# Changing a minibinder against a DUF2202 protein

The target is a DUF2202 domain-containing protein from Myxococcia, and the sequence used may be one domain of it. Its site is mostly helical, with hydrophobic side chains among charged and polar ones and some loop residues alongside.

Target sequence: MNTTHFRMFGLILLGGLWFTVSACGSPGTLTQEVQEAMKEALLDEYKAEATYNKIIAKFGPTDPFSNIMGAETKHSTSLEKMYDTYQLTPPDNPYKDDDSSLPDFASVKEACEGGVQAEIANIAIYDRWLKMELPDNIKTVFTSLRDASRDKHLPAFQKCAK

Starting binder: SLAAILEALEQLAGMLTDAELAERFEQYAQLRMQNRGEKPTPEERAAFNQMAERYMKYMEENQ

This is the structural model for those sequences.
């Protein structure tokens, strides 16, 4: 009777530092479902930042795009900080040097109409994620991002889409 | 396609509870935000606006 036969599982523990991250939701670690939500949230913020930069580059620093741009950087920074808190590596920003996949709007009004739809979609995505069991710090960040879209960004885009 | 999913949601809208419709709109919105670069057609935009209006109204009334 040898606890080192436990080495089959101990070897898993030793050789697979992250072997159960996706299968084990131990206290102080994130479930796979929550990690996927954080990744999608951060990529969405990167996409929003890059889209607003593309709009500003084409049309100049028009309202509300120049005002909302700073908020999106703050949002991506808040999400990146959550990765640091949990000792995870955030995804690379795929839009940093390549905005070719992002919409090319024909006018500021069209861009504002796109902003309305994007912010409503953001609200819906965060509403979906906030139904999950979330650590309090992540819940606070997701709530703040959802509320910014609902209370600040959506009304601003609705005004400029008129 | 996203257009097909949204069109199916419109067709089902009369047969779903508001809560069921809201859940499906949330799923659609997540898929749409993952989509790269494709601008909606006028038909997609109109369908999205109709469903979004119902979603936002439901959420205001229930949250």
């Amino acid at each position: 009777m040898n606890t080192t036969h436990f080495r089959m599982f101990g070897l898993i523990l030793l050789g697979g530092l992250w072997f159960t991250v996706s299968a084990c939701g131990s206290p102080g670690t994130l479930t796979q479902e929550v990690q996927e939500a954080m990744k999608e949230a951060l990529l969405d913020e990167y996409k929003a930042e890059a889209t607003y930069n593309k709009i500003i580059a084409k049309f100049g620093p028009t309202d509300p795009f120049s005002n909302i741009m700073g908020a999106e950087t703050k949002h991506s920074t808040s999400l990146e900080k959550m990765y640091d808190t949990y000792q995870l590596t955030p995804p690379d920003n795929p839009y940093k040097d390549d905005d070719s996949s992002l919409p090319d709007f024909a006018s500021v009004k069209e861009a504002c109409e796109g902003g309305v739809q994007a912010e409503i979609a953001n609200i819906a995505i965060y509403d979906r994620w906030l139904k999950m069991e979330l650590p309090d710090n992540i819940k606070t960040v997701f709530t703040s991002l959802r509320d910014a879209s609902r209370d600040k960004h959506l009304p601003a885009f609705q005004k400029c889409a008129k | 396609s996203l257009a097909a999913i949204l069109e199916a949601l419109e067709q089902l809208a009369g047969m779903l509870t508001d809560a069921e419709l809201a859940e499906r709109f949330e799923q659609y919105a997540q898929l749409r935000m993952q989509n790269r670069g494709e601008k909606p057609t006028p038909e997609e935009r109109a369908a999205f606006n109709q469903m979004a209006e119902r979603y936002m109204k439901y959420m205001e009334e229930n949250q």

The binder has 63 residues and meets the site mainly through its second and third helices. All structures and binding outcomes here are computed, not measured. Each round changes the running best, which is replaced only when a variant ranks better.

## Round 1: A29L

Problem: What happens when binder A29, in helix 2, becomes leucine?

Solution: The design ranks far worse, and the change is dropped. Alanine rests against target A121, whereas the leucine variant has no reliable pose. Two alanines can bring helices very close together, so a larger side chain probably lacks room.

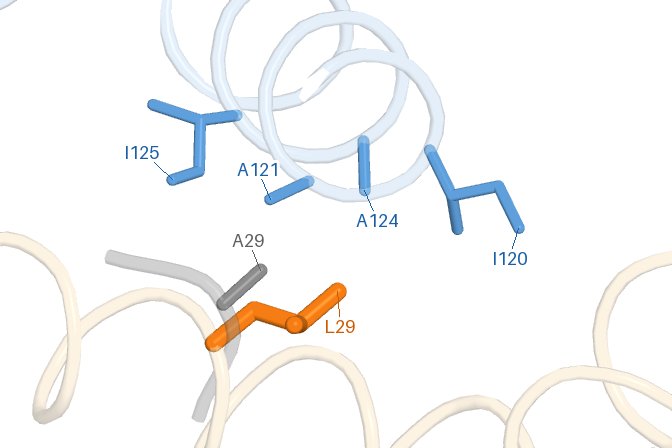
A29L near target I120, A121, A124 and I125, with the old side chain gray, the new one orange and target residues blue. Throughout, dashed lines are the polar contacts of just the one model drawn; only those that persist from model to model count as bonds in the text.

## Round 2: F25M

Problem: How does methionine fare in place of binder F25, in helix 2?

Solution: By the model, this variant is far less likely to bind. The phenyl ring lies against target I120 and A124; with methionine, the binder cannot be placed with confidence. A flexible chain may replace a flat, rigid ring poorly, even though both are hydrophobic. F25 stays.

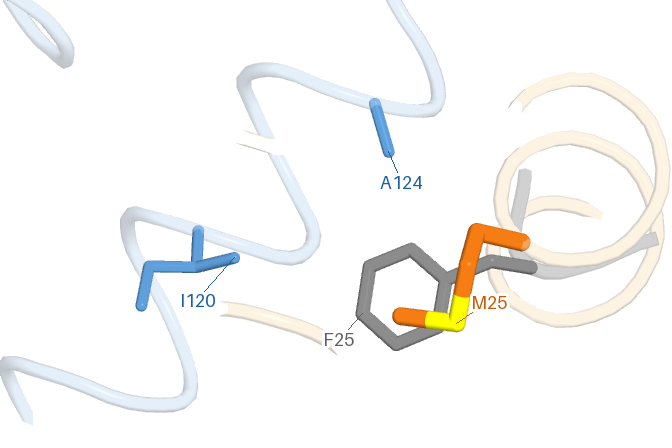
F25M beside target I120 and A124.

## Round 3: M33Q

Problem: What does glutamine do at binder position 33, late in helix 2?

Solution: The modelled interaction gets stronger, and M33Q enters the running best. Methionine touches target D44 and I125. Glutamine keeps the I125 contact, adds target A121 and hydrogen-bonds through its backbone to target K47. Binder Q30 and Q34 also settle against target E40. An amide plausibly suits this partly polar spot better than methionine does.

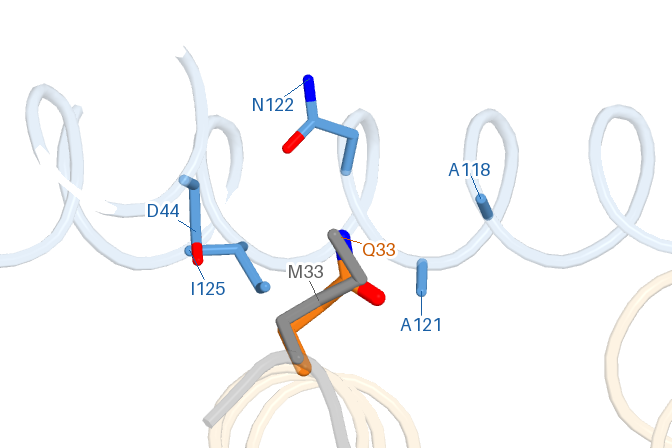
M33Q among target D44, A118, A121, N122 and I125.

## Round 4: E26R, Q30E and R32K

Problem: How do these three changes in binder helix 2 fare together?

Solution: The variant ranks far worse, with no dependable pose, and is discarded. Beforehand, binder E26 forms a salt bridge with target K131, binder Q30 hydrogen-bonds to target E40 and R128, and binder R32 hydrogen-bonds to target Q117. The changes would put like charges near K131 and E40, but this round cannot separate their effects.

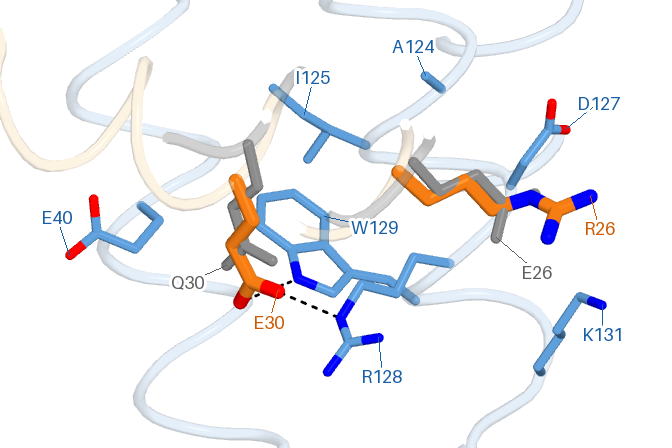
E26R and Q30E with target E40, D127, R128 and K131.

## Round 5: A29F

Problem: What follows from phenylalanine at binder position 29?

Solution: Predicted binding is far weaker, so alanine stays. The binder adopts a different pose, with F29 against target T73, S76, T77 and E80 instead of A121. As with leucine, the likely cause is too much bulk for the original fit.

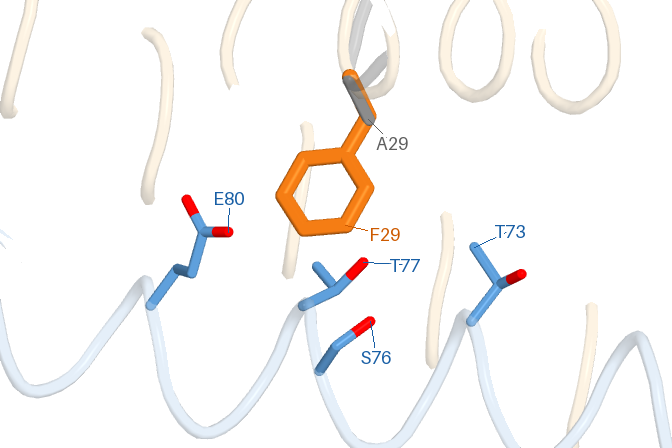
A29F with target T73, S76, T77 and E80, the earlier binder overlaid on the variant's pose.

## Round 6: E26R

Problem: How does binder E26R fare on its own?

Solution: It ranks far worse and is not kept. Glutamate lies against target A124 and R128 and pairs with K131, despite the nearby negative charge of target D127. Arginine yields no trustworthy pose, suggesting that the two positive neighbours matter more than D127. This change alone could account for round 4.

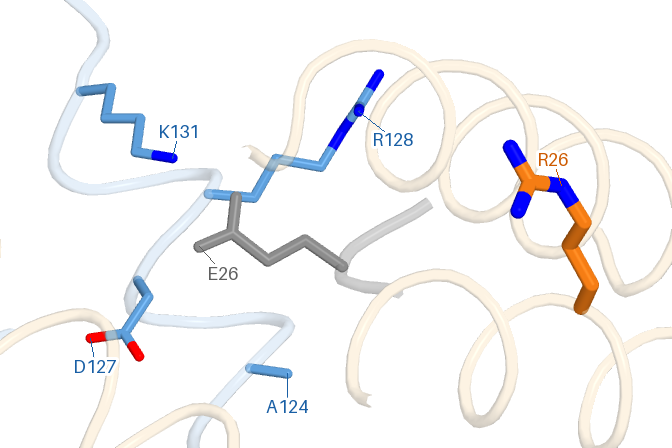
E26R near target A124, D127, R128 and K131, laid onto the earlier design's pose.

## Round 7: A29E, Q33L and R36L

Problem: What happens when two changes in binder helix 2 accompany one in the following loop?

Solution: The model finds binding far less likely, and all three are dropped. Beforehand, binder A29 touches target A121, binder Q33 contacts target K47, A121 and I125, and binder R36 touches target K47 and hydrogen-bonds to Y95. No convincing pose remains. A29E is a suspect, given the other enlargements there, but it is not tested alone.

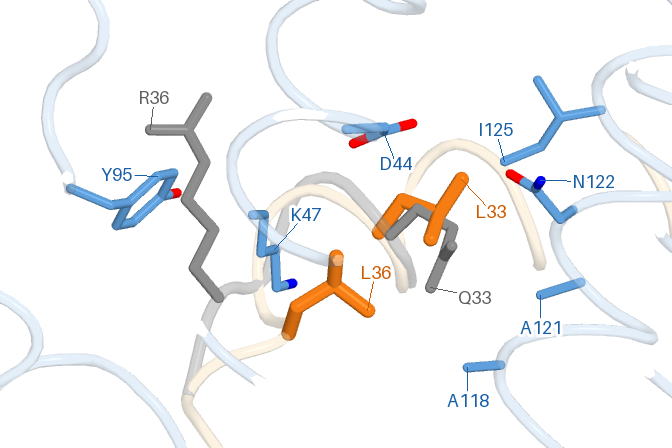
Q33L and R36L near target K47, Y95, A121 and I125, laid onto the earlier design's pose.

## Round 8: M51L

Problem: What is the effect of leucine at binder position 51, in helix 3?

Solution: The design ranks better and becomes the running best. Neither side chain touches the target consistently, although binder K39 gains a contact with target P103. Leucine might steady the binder's own fold, but the contacts do not settle the cause.

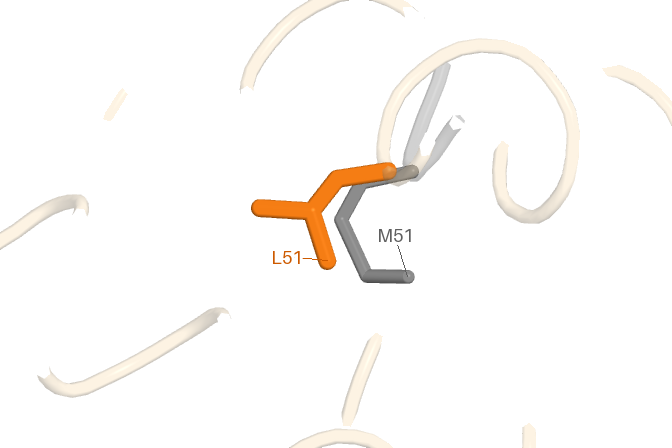
M51L, with no target residue close enough to draw.

## Round 9: F25W

Problem: How does tryptophan compare with binder F25?

Solution: The modelled interaction gets far weaker, and phenylalanine is retained. Its contact with target I120 and A124 gives way to an uncertain pose. Tryptophan is aromatic too, but its double ring may not fit the same space.

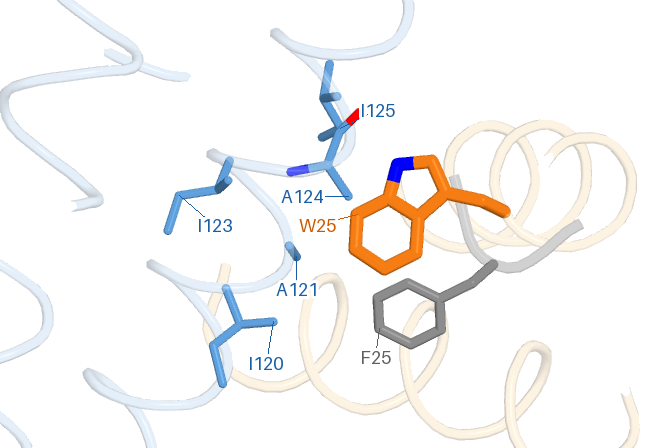
F25W near target I120, A121, I123, A124 and I125, laid onto the earlier design's pose.

## Round 10: F25Q

Problem: What does glutamine do at binder position 25?

Solution: This variant ranks far worse and is set aside. It has no reliable pose, probably because a flexible, polar side chain cannot cover target I120 and A124 as the phenyl ring does.

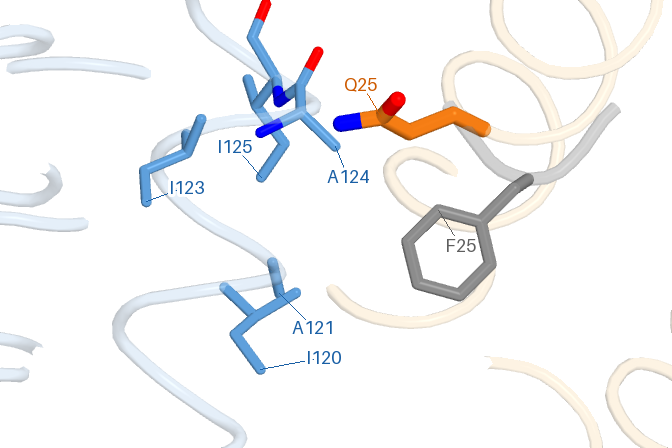
F25Q near target I120, A121, I123, A124 and I125, laid onto the earlier design's pose.

## Round 11: F25Y

Problem: What comes of replacing binder F25 with tyrosine?

Solution: By the model, the design is far less likely to bind, so F25 stays. The pose over target I120 and A124 becomes uncertain with just one added hydroxyl, which may lack room or a bonding partner. Together, the four replacements suggest that both shape and nonpolar character matter here.

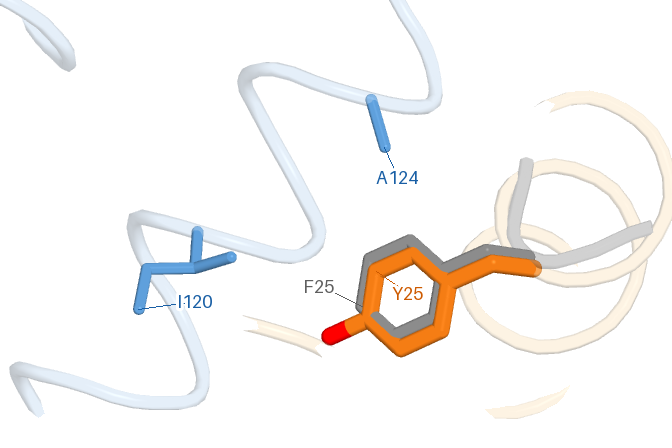
F25Y beside target I120 and A124, laid onto the earlier design's pose.

## Round 12: R32V, Q34R and M56F

Problem: How do two changes in binder helix 2 fare alongside one in helix 3?

Solution: The design ranks better, and all three join the running best. Binder V32 still touches target Q117, without arginine's hydrogen bond. Binder R34 turns a hydrogen bond with target E40 into a salt bridge. Binder F56 keeps methionine's contacts with target I120 and I123 and also reaches L154.

Elsewhere, binder R45 engages target E113 and binder Y55 packs against target D127, while hydrogen bonds from binder Q33 and N49 to target N122 and Q117, respectively, disappear. Charge pairing and wider hydrophobic coverage may both help, but no single change can be credited.

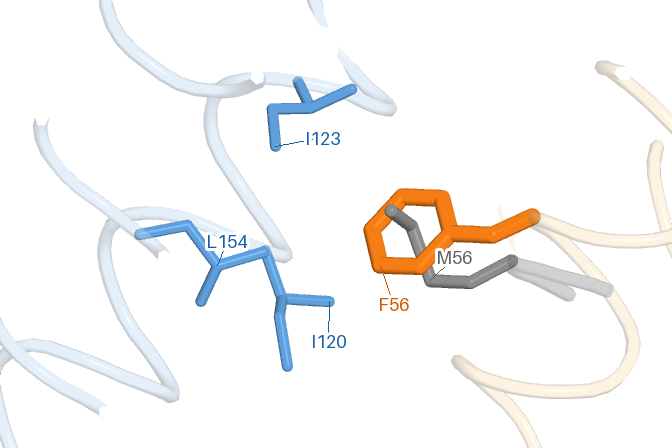
M56F with target I120, I123 and L154.

## Round 13: Q27E

Problem: What happens when binder Q27, in helix 2, becomes glutamate?

Solution: The ranking is about the same, and Q27 stays. Both side chains only graze target R128, so the added negative charge probably sits too peripherally to pair well.

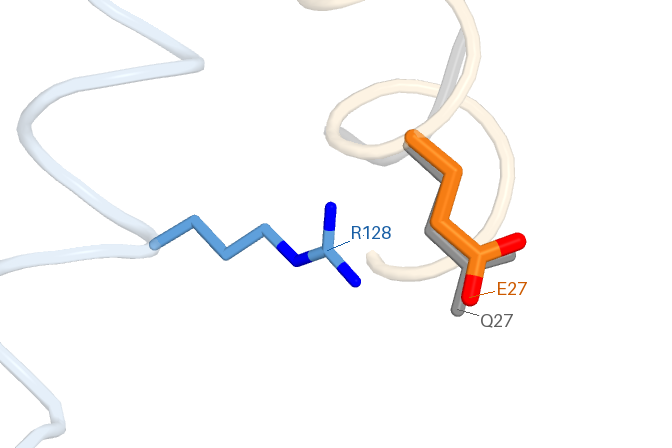
Q27E near target R128.

## Round 14: R36L

Problem: How does the binder loop change R36L fare alone?

Solution: Predicted binding is essentially unchanged, and arginine is kept. It rests on target S101, whereas leucine just brushes target K47. This tolerance points toward the other changes in round 7, although the surrounding design now differs.

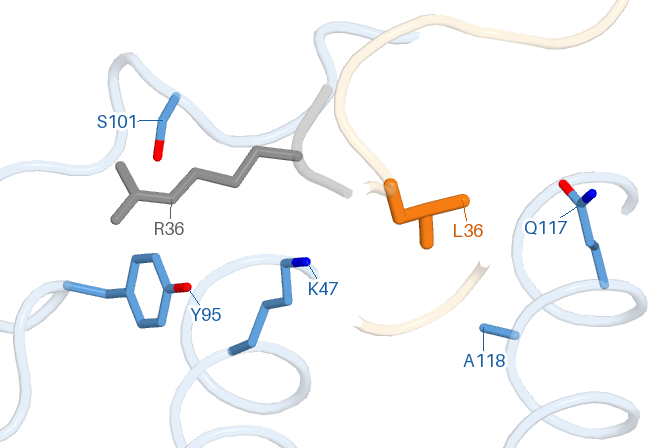
R36L with target K47, Y95, S101, Q117 and A118.

## Round 15: M15Q

Problem: What does glutamine do at binder position 15, in helix 1?

Solution: The variant ranks about level with the running best and is not adopted. Neither residue has a lasting target contact. Binder R36 gains a hydrogen bond to target S101, with no evident benefit.

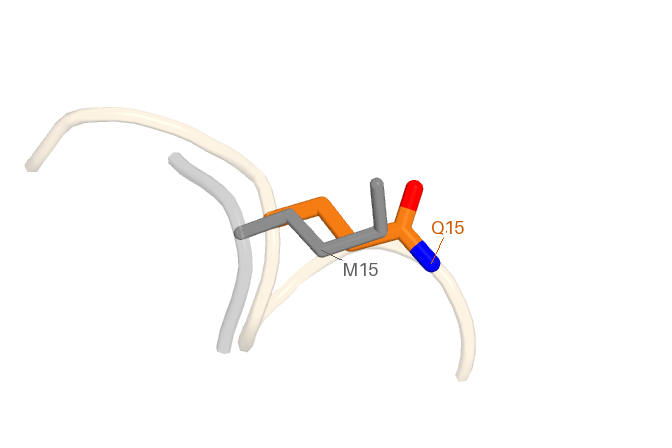
M15Q, with no target residue close enough to draw.

## Round 16: F56P

Problem: What is the effect of proline at binder position 56, in helix 3?

Solution: The modelled interaction gets far weaker, and F56 stays. Phenylalanine covers target I120, I123 and L154, while the proline variant has no dependable pose. Proline offers less reach than phenylalanine or methionine and lacks the backbone NH that a helix uses, so it probably harms both packing and fold.

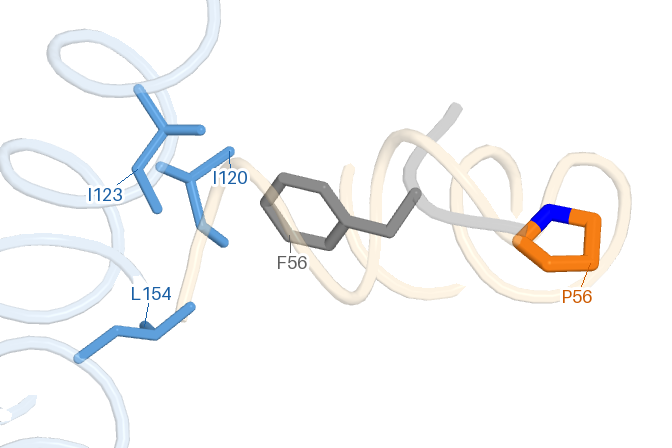
F56P near target I120, I123 and L154, laid onto the earlier design's pose.

## What the target wants

The overall best design comes from round 12 and carries R32V, M33Q, Q34R, M51L and M56F. It ranks far better than the start, with a confidently predicted interface.

Final binder: SLAAILEALEQLAGMLTDAELAERFEQYAQLVQRNRGEKPTPEERAAFNQLAERYFKYMEENQ

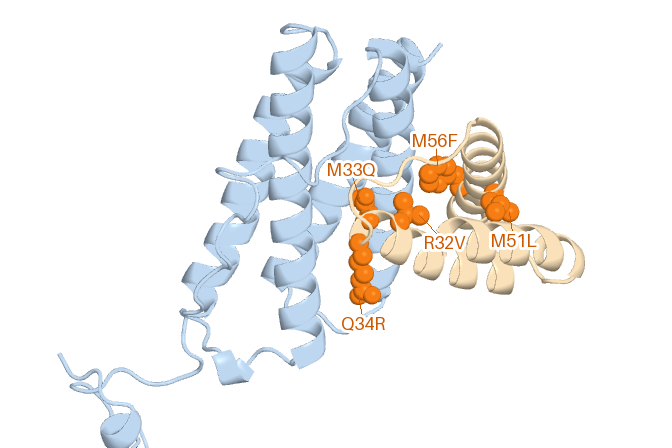
The whole final complex, with the target pale blue, the binder pale orange and side chains that differ from the start as orange spheres.

The predictions favor closely fitted hydrophobic coverage of target I120, A121, I123 and A124. On the binder, that means phenylalanine at 25 and a small residue, alanine, at 29, with F48 and A52 alongside. Position 56 suits a large hydrophobic side chain, with phenylalanine extending to target L154.

Around this core, they favor polar partners: binder E26 for target K131, and glutamine over methionine at binder position 33. The best design also sets binder Q30 and R34 against target E40, and binder K39 against target E110, though none is tested alone. Leucine is preferred at binder position 51, away from direct contact, while positions 15, 27 and 36 tolerate the single changes tried.

The predictions argue against bulk at binder position 29, a positive charge at 26, proline at 56, and replacing F25, even with a close relative.